An exposed strand edge and a neighboring helix pose two different chemical problems for a binder. The strand offers backbone groups that need well-aligned hydrogen-bond partners, while the helix presents an uneven surface of nonpolar and polar side chains. Both occur at this site on an invasion associated locus B family protein from Acinetobacter, and the binder is a 120-residue nanobody. All structures and binding outcomes here are computed; none has been measured.

Target sequence: MSKGPISILHVNHQYIVNIGEKHLKDNPAFIHIDNKEILQEREGLFRNGSELIKQFKGGNYAFTRFQNNKKQLIENKISLDGFTDAFNDMEAQFSKLGADRNYSF

Starting nanobody: QVQLVESGGGLVQPGGSLRLSCAASGFTLSNYGMSWVRQAPGEGFEWVSSIISSGTTSDGDSAKGRFTTSRDDAKNTLYLQMSNLQPEDTGVYYCATAVGFTGFQLFASWGQGTQVTVSS

The predicted pose of the binder on its target:
Amino acid sequence: MSKGPISILHVNHQYIVNIGEKHLKDNPAFIHIDNKEILQEREGLFRNGSELIKQFKGGNYAFTRFQNNKKQLIENKISLDGFTDAFNDMEAQFSKLGADRNYSF
Amino acid sequence: QVQLVESGGGLVQPGGSLRLSCAASGFTLSNYGMSWVRQAPGEGFEWVSSIISSGTTSDGDSAKGRFTTSRDDAKNTLYLQMSNLQPEDTGVYYCATAVGFTGFQLFASWGQGTQVTVSS
């Protein structure tokens, strides 16, 4: 399993989306899909990721940008080809295992 | 009942070592890709390492050379051996079932986490 700038977590009957890692403290991470509006959250933590996931399923490329804790600018262009299949596989794993706990992240 | 339970966290001094455990019940751990992920309070998640069904491991940049992920199939338990711990390793460590996809890490089922604090 290789490093990826986007993490999706299934918790509390919803999805959290986290953009990037090792952020400069309290700084935002930015994401946009294709030519759509740029979205941002502090350290890339979208506690309700439903809109982003909808855009991932319908889009071609995601563009991410953040500053890491060494003040380096990290930018990625990520293909969304195959995203819906991978997401369905994750949902199938969750359904098989059945643990929908009320975690606070 | 399907459950993942992390343990082994604690307070250590810089340079110290800890071994984290993730005990799985209700399913066979080795049938899934598994990951260690960590989060400092109020910050984003950081992928630490993964192990696939075959036993092949992959390490994140922070883990390389310091942390070793392993699995004991007889005990249905995942381990993270951490060495040379530093204050920036402080956070809650989770184990999770995982699906990898280029540019993404998808985490389906989670443990509750175990706190690691590195402070003098």

Numbering runs sequentially along each chain. In the starting model, the nanobody's CDR3 loop pairs with the target strand running from Ile6 to His10 and lies against the helix bearing Met90 and Phe94. Each variant is made from, and compared with, the best design so far, called the parent.

## Variant 1: Phe104Lys

Phe104Lys is predicted to weaken binding severely. In the parent, this CDR3 ring sits among the target's Ile6, Ile8, Phe56, Ile78, Leu80 and Phe83. With lysine, no reliable complex emerges, probably because burying a charge in such a nonpolar pocket is costly. The starting design remains the parent.

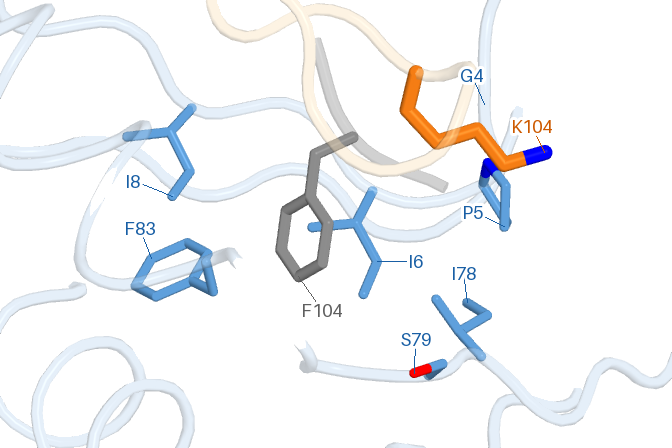
Phe104Lys beside target Ile6, Ile8 and Phe83, with the old side chain gray, the new one orange and target residues blue. Here and below, any dashes link polar atoms that lie close in one sampled model; only those that persist from model to model count as bonds in the text.

## Variant 2: Ser58Thr and Leu106Glu

Ser58Thr with Leu106Glu comes out far behind in the prediction and is dropped. The parent's Ser58, in CDR2, hydrogen-bonds to the backbone of target Met1, while Leu106, in CDR3, touches target Ile8, Ala86 and Met90. The variant cannot be placed with confidence. A carboxylate in these oily surroundings is the likelier cause, although the edits are not tested separately.

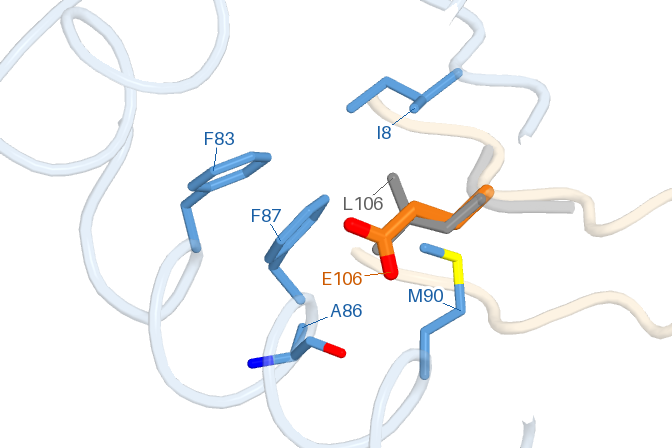
Leu106Glu with target Ile8, Ala86 and Met90.

## Variant 3: Tyr32Lys

Tyr32Lys is expected to reduce affinity. The CDR1 tyrosine rests against the target helix at Gln93 and Leu97, whereas lysine only grazes Gln93, and the nanobody's Phe27 also loses Leu97. A flexible, charged chain seems to cover this patch poorly. Tyrosine stays.

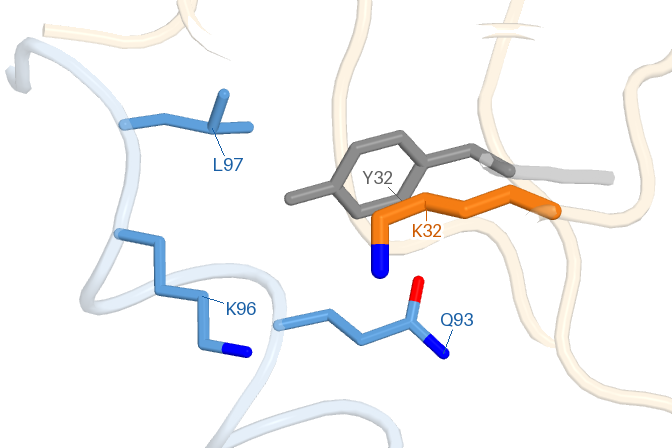
Tyr32Lys near target Gln93 and Leu97.

## Variant 4: Ala98Leu and Gln105Phe

The CDR3 pair Ala98Leu and Gln105Phe is predicted to bind more weakly. Alanine touches target Met1, but the larger leucine finds no lasting partner. Phenylalanine preserves the backbone hydrogen bonds to target Ile6 and Ile8 and adds contact with Ser2 and Ser7, while the framework's Phe45 loses some of its hold. Either edit could be responsible, and neither is kept.

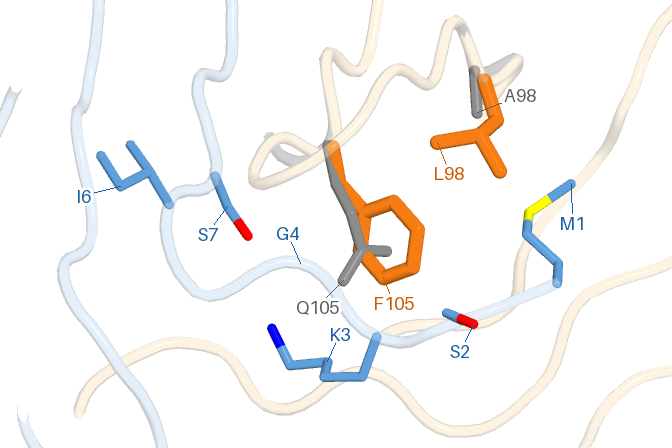
Gln105Phe and Ala98Leu with target Met1, Ser2, Ile6 and Ser7.

## Variant 5: Ser58Val and Ala108Ser

A large loss of affinity is predicted for Ser58Val with Ala108Ser. Valine lacks the hydroxyl that bonds to target Met1, and serine puts a polar group where the CDR3 alanine meets target Met90 and Phe94. Either change might explain why no dependable binding mode is found. The parent stands.

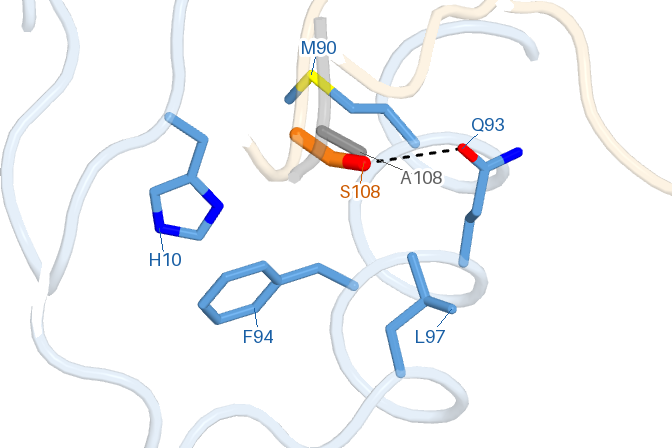
Ala108Ser beside target Met90 and Phe94.

## Variant 6: Ala108Tyr

Ala108Tyr comes out ahead in the prediction. Tyrosine keeps alanine's contacts with target Met90 and Phe94, extends to His10 and Ser95, and makes a backbone hydrogen bond to His10. The nanobody's Thr97 also reaches Phe94. The ring appears to fill space between strand and helix, outweighing a few lost framework contacts. This variant becomes the parent.

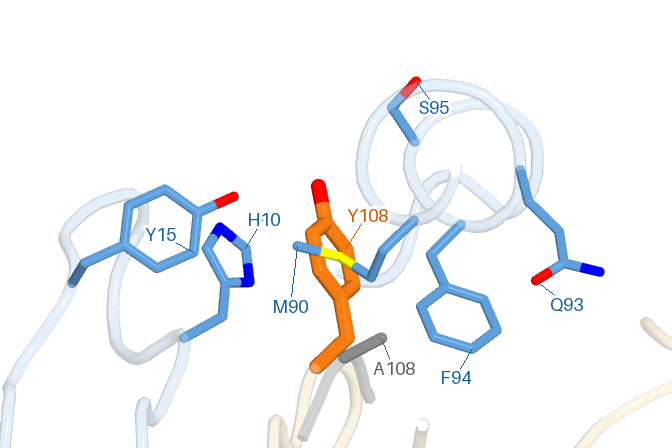
Ala108Tyr among target His10, Met90, Phe94 and Ser95.

## Variant 7: Leu106Gly

With Leu106Gly, predicted binding is much weaker. Leucine in this parent lies against target Ile8, Phe87 and Met90; glycine makes only faint contact with Ile8 and Met90. Besides removing the side chain, glycine frees the backbone, which may unsettle the segment that pairs with the target strand. The edit is discarded.

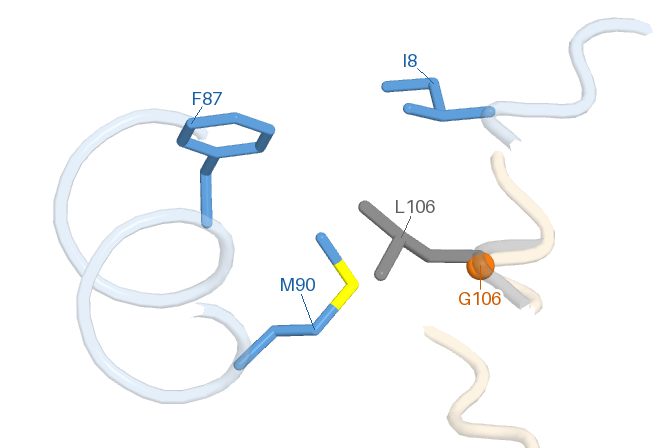
Leu106Gly with target Ile8, Phe87 and Met90.

## Variant 8: Phe104His

Phe104His falls far behind in the prediction. Histidine offers a flat ring to the target pocket around Ile6, Ile8 and Phe83, yet the model finds no convincing complex. Its ring is smaller and carries polar nitrogens, suggesting that the pocket needs nonpolar bulk and that aromaticity alone is insufficient. Phenylalanine is retained.

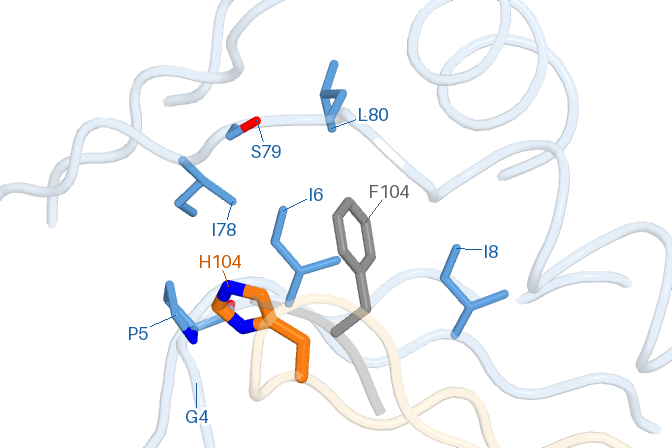
Phe104His near target Ile6, Ile8 and Leu80.

## Variant 9: Tyr32Asn

Tyr32Asn is predicted to weaken binding. Tyrosine now spans target Gln93, Phe94 and Leu97, while the short amide merely brushes Leu97. Like lysine, asparagine appears to give up helix coverage without forming a useful polar bond in exchange. The parent is unchanged.

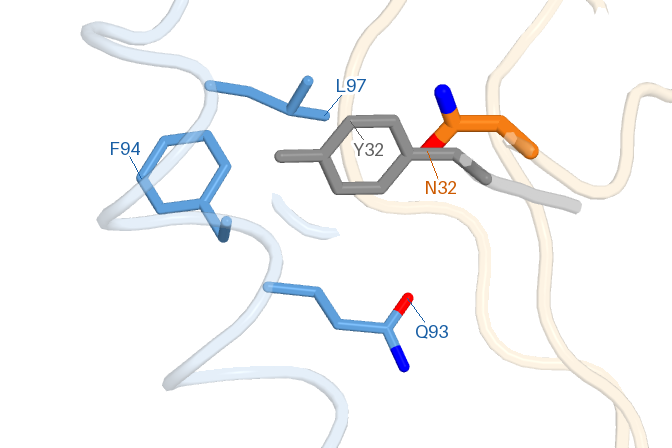
Tyr32Asn facing target Gln93, Phe94 and Leu97.

## Variant 10: Phe104Pro and Gln105Tyr

Together, Phe104Pro and Gln105Tyr are expected to reduce affinity sharply. In the parent, Phe104 fills the nonpolar pocket and the Gln105 backbone bonds to target Ile6 and Ile8. The variant has no trustworthy docked structure. Proline removes the aromatic ring and constrains the backbone beside those bonds, which could suffice, so little is learned about tyrosine. Both edits are dropped.

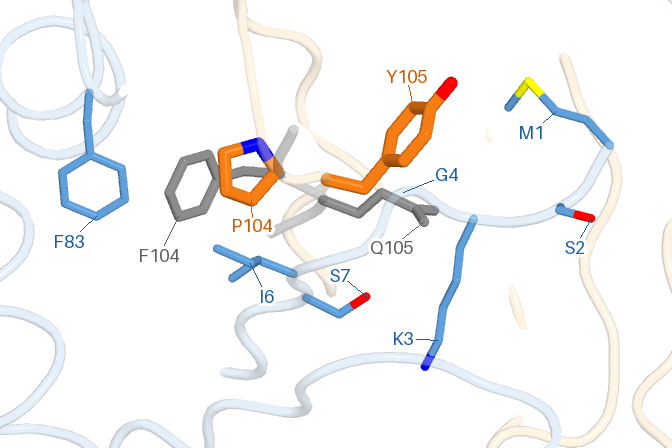
Gln105Tyr and Phe104Pro with target Ile6, Ser7 and Phe83.

## Variant 11: Phe101Asn and Ser109Gly

The prediction puts Phe101Asn with Ser109Gly behind the parent. Phenylalanine in CDR3 covers target Phe83 and Ala86, whereas asparagine just reaches Asp81. Ser109 has no stable partner, and glycine only skims target Leu97. The nanobody's Phe104 also loses target Ile8 and Phe56, so the pair may disturb how the loop seats in the pocket. Neither edit is carried forward.

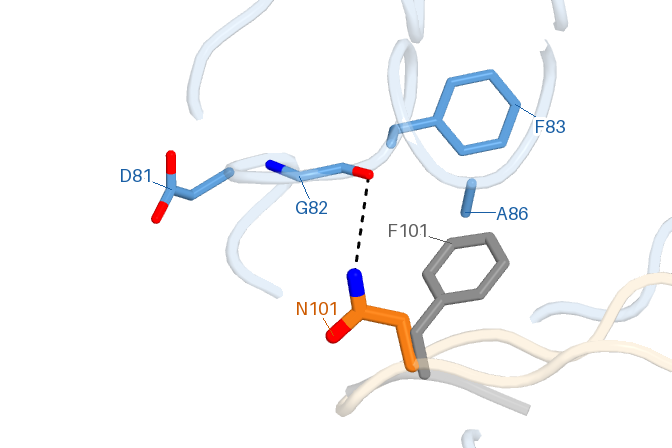
Phe101Asn near target Asp81, Phe83 and Ala86.

## Variant 12: Ile52Leu and Gln105Met

Ile52Leu with Gln105Met is predicted to strengthen binding. In CDR2, leucine reaches target Met1, which isoleucine does not consistently touch. Methionine at 105 retains the backbone bonds to target Ile6 and Ile8 and adds contact with Met1 and Lys3. The two flexible nonpolar chains plausibly help enclose the target's N-terminus, though their shares cannot be separated. Both pass into the new parent.

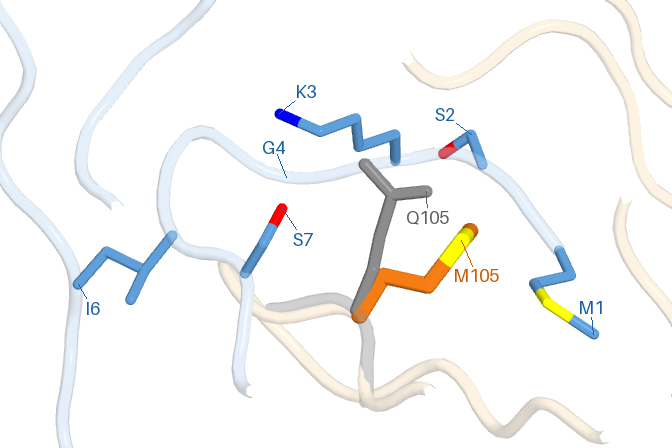
Gln105Met beside target Met1, Ser2 and Lys3.

## Variant 13: Leu106Ala and Ser109Asn

The variant carrying Leu106Ala and Ser109Asn is predicted to bind more tightly. Alanine gives up leucine's close fit with target Ile8, Phe87 and Met90, keeping only light contact with Ile8 and Met90. Asparagine brushes target Phe94 as well as the Leu97 that serine grazes, and the nanobody's Tyr108 gains target Tyr15.

These contacts do not fully explain the gain. Unlike glycine, alanine may restrain the backbone enough while letting the loop settle, but Asn109 could also be responsible. This variant becomes the parent.

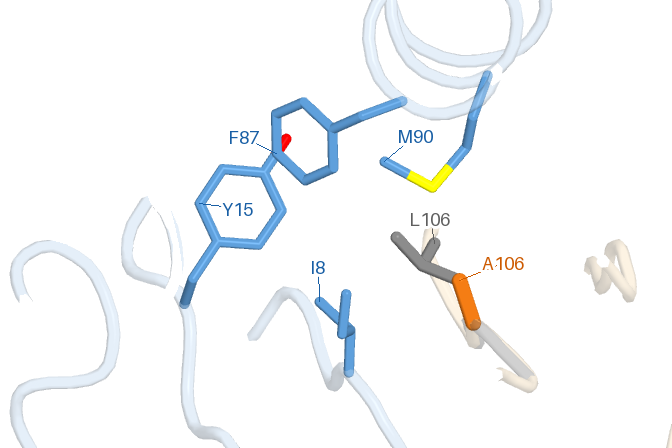
Leu106Ala with target Ile8, Tyr15, Phe87 and Met90.

## Variant 14: Thr97Leu and Thr102Leu

Lower affinity is expected from the CDR3 edits Thr97Leu and Thr102Leu. Position 97 touches target Phe94 with either side chain. Position 102 trades slight contact with target Ile78 and Ser79 for firmer contact with Gly82 and Ala86. However, the nanobody's Phe27, Tyr32 and Ser50 lose target Leu97, Gln93 and Met1, respectively. The added bulk may shift the whole binder, and both threonines stay.

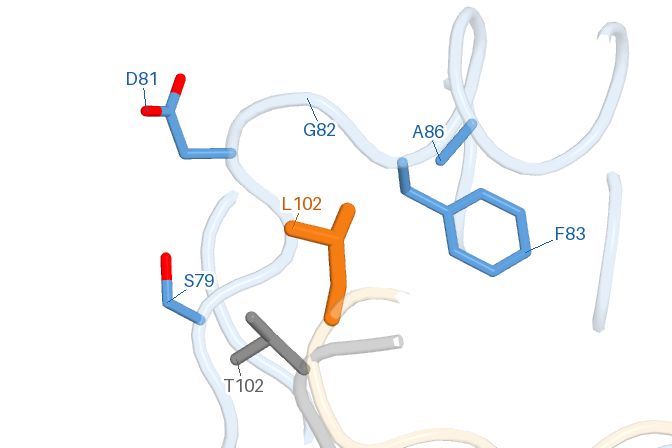
Thr102Leu near target Ser79, Gly82 and Ala86.

## Variant 15: Val99Ile

Val99Ile leaves predicted binding essentially unchanged. Both branched side chains contact target Met90 and Phe94 from CDR3, so the extra carbon seems to fit without finding a new partner. The parent keeps valine.

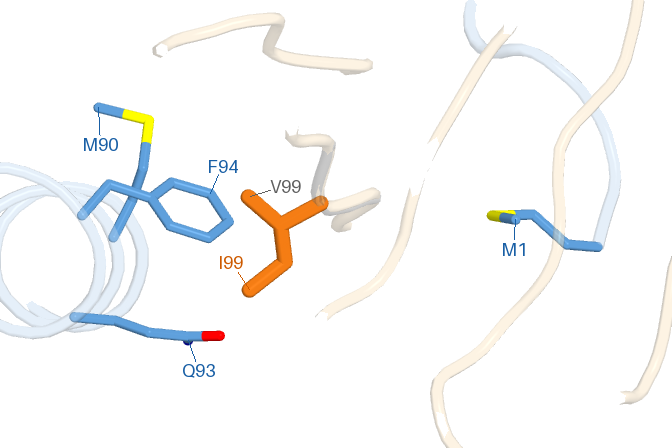
Val99Ile against target Met90 and Phe94.

## Variant 16: Phe107Thr and Tyr108Met

Phe107Thr with Tyr108Met is predicted to bind far more weakly. The parent's Phe107 pairs through its backbone with target Ile8 and His10, and Tyr108 bridges strand and helix. With both rings gone, the binder's placement becomes uncertain. Threonine could in principle make the same backbone bonds, which casts suspicion on the loss of tyrosine without isolating it. The pair is rejected.

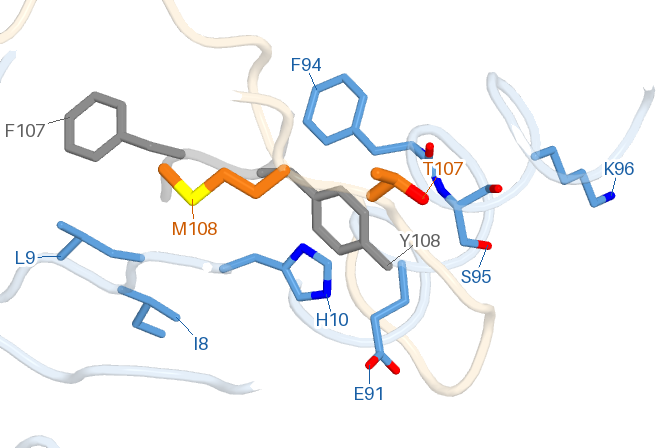
Tyr108Met and Phe107Thr, laid onto the parent's pose, with target Ile8, His10 and Phe94.

## Variant 17: Ser58Tyr and Tyr108Ala

Ser58Tyr with Tyr108Ala comes out far behind in the prediction. Tyrosine at 58 still bonds to the backbone of target Met1 and now leans on that residue too. Alanine at 108 touches target His10 and Phe94 but loses Tyr15, Met90, Ser95 and the hydrogen bond to His10. This agrees with the predicted benefit of Tyr108 in variant 6, although Ser58Tyr may contribute. The parent is retained.

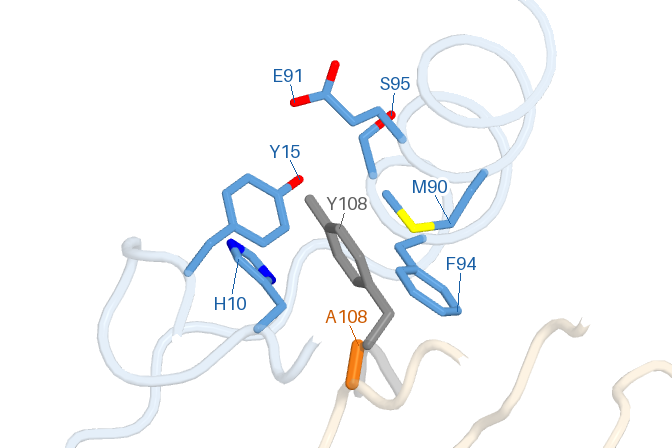
Tyr108Ala among target His10, Tyr15, Met90 and Phe94.

## Variant 18: Phe27Met and Tyr32Thr

The CDR1 edits Phe27Met and Tyr32Thr come out about level with the parent in the prediction. Methionine preserves the contact with target Leu97. Threonine loses Leu97 but keeps Phe94 and hydrogen-bonds to Gln93, while the nanobody's Val2 gains a backbone bond to Leu97. These bonds may offset the missing ring, a compensation that lysine and asparagine lack at position 32. The parent stays.

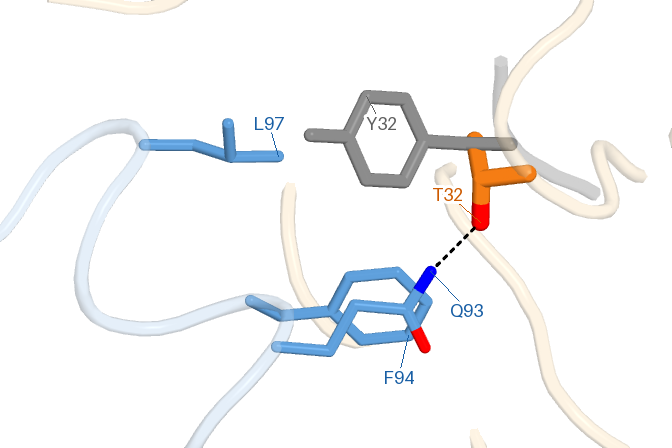
Tyr32Thr facing target Gln93, Phe94 and Leu97.

## What the predictions favor

The best design is variant 13, which carries Ile52Leu, Gln105Met, Leu106Ala, Ala108Tyr and Ser109Asn. It comes out far ahead of the starting design in the prediction, with a confidently modelled interface.

Final nanobody: QVQLVESGGGLVQPGGSLRLSCAASGFTLSNYGMSWVRQAPGEGFEWVSSILSSGTTSDGDSAKGRFTTSRDDAKNTLYLQMSNLQPEDTGVYYCATAVGFTGFMAFYNWGQGTQVTVSS

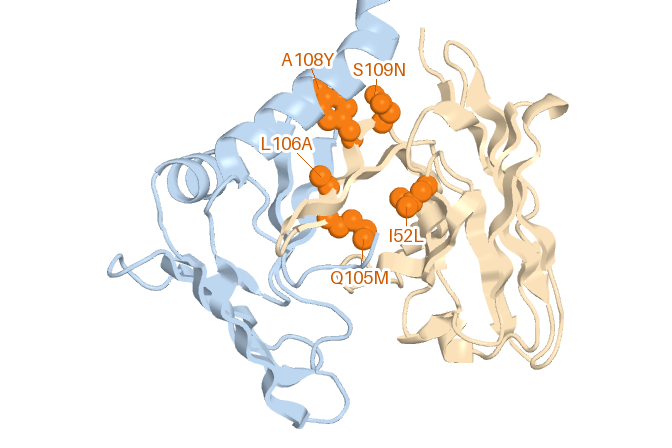
The final complex, with the target pale blue, the binder pale orange and side chains that differ from the start as orange spheres.

The predictions favor a CDR3 whose backbone pairs with target Ile6, Ile8 and His10 through positions 103, 105 and 107. Two rings flank that pairing: Phe104 in the nonpolar pocket and Tyr108 between strand and helix. Position 106 accepts leucine or, alongside Asn109, alanine, and position 99 takes valine or isoleucine.

At the edges, the favored design has Leu52 and Met105 around target Met1, Phe101 over target Phe83 and Ala86, and Tyr32 on the helix, where threonine also serves when paired with Met27. Ser58 is prudent to keep, although its replacements are never tested alone.

The models disfavor lysine or histidine at 104, glycine at 106, and lysine or asparagine at 32. Paired edits also warn against proline at 104, glutamate at 106, and added bulk that gains local contacts at the expense of others.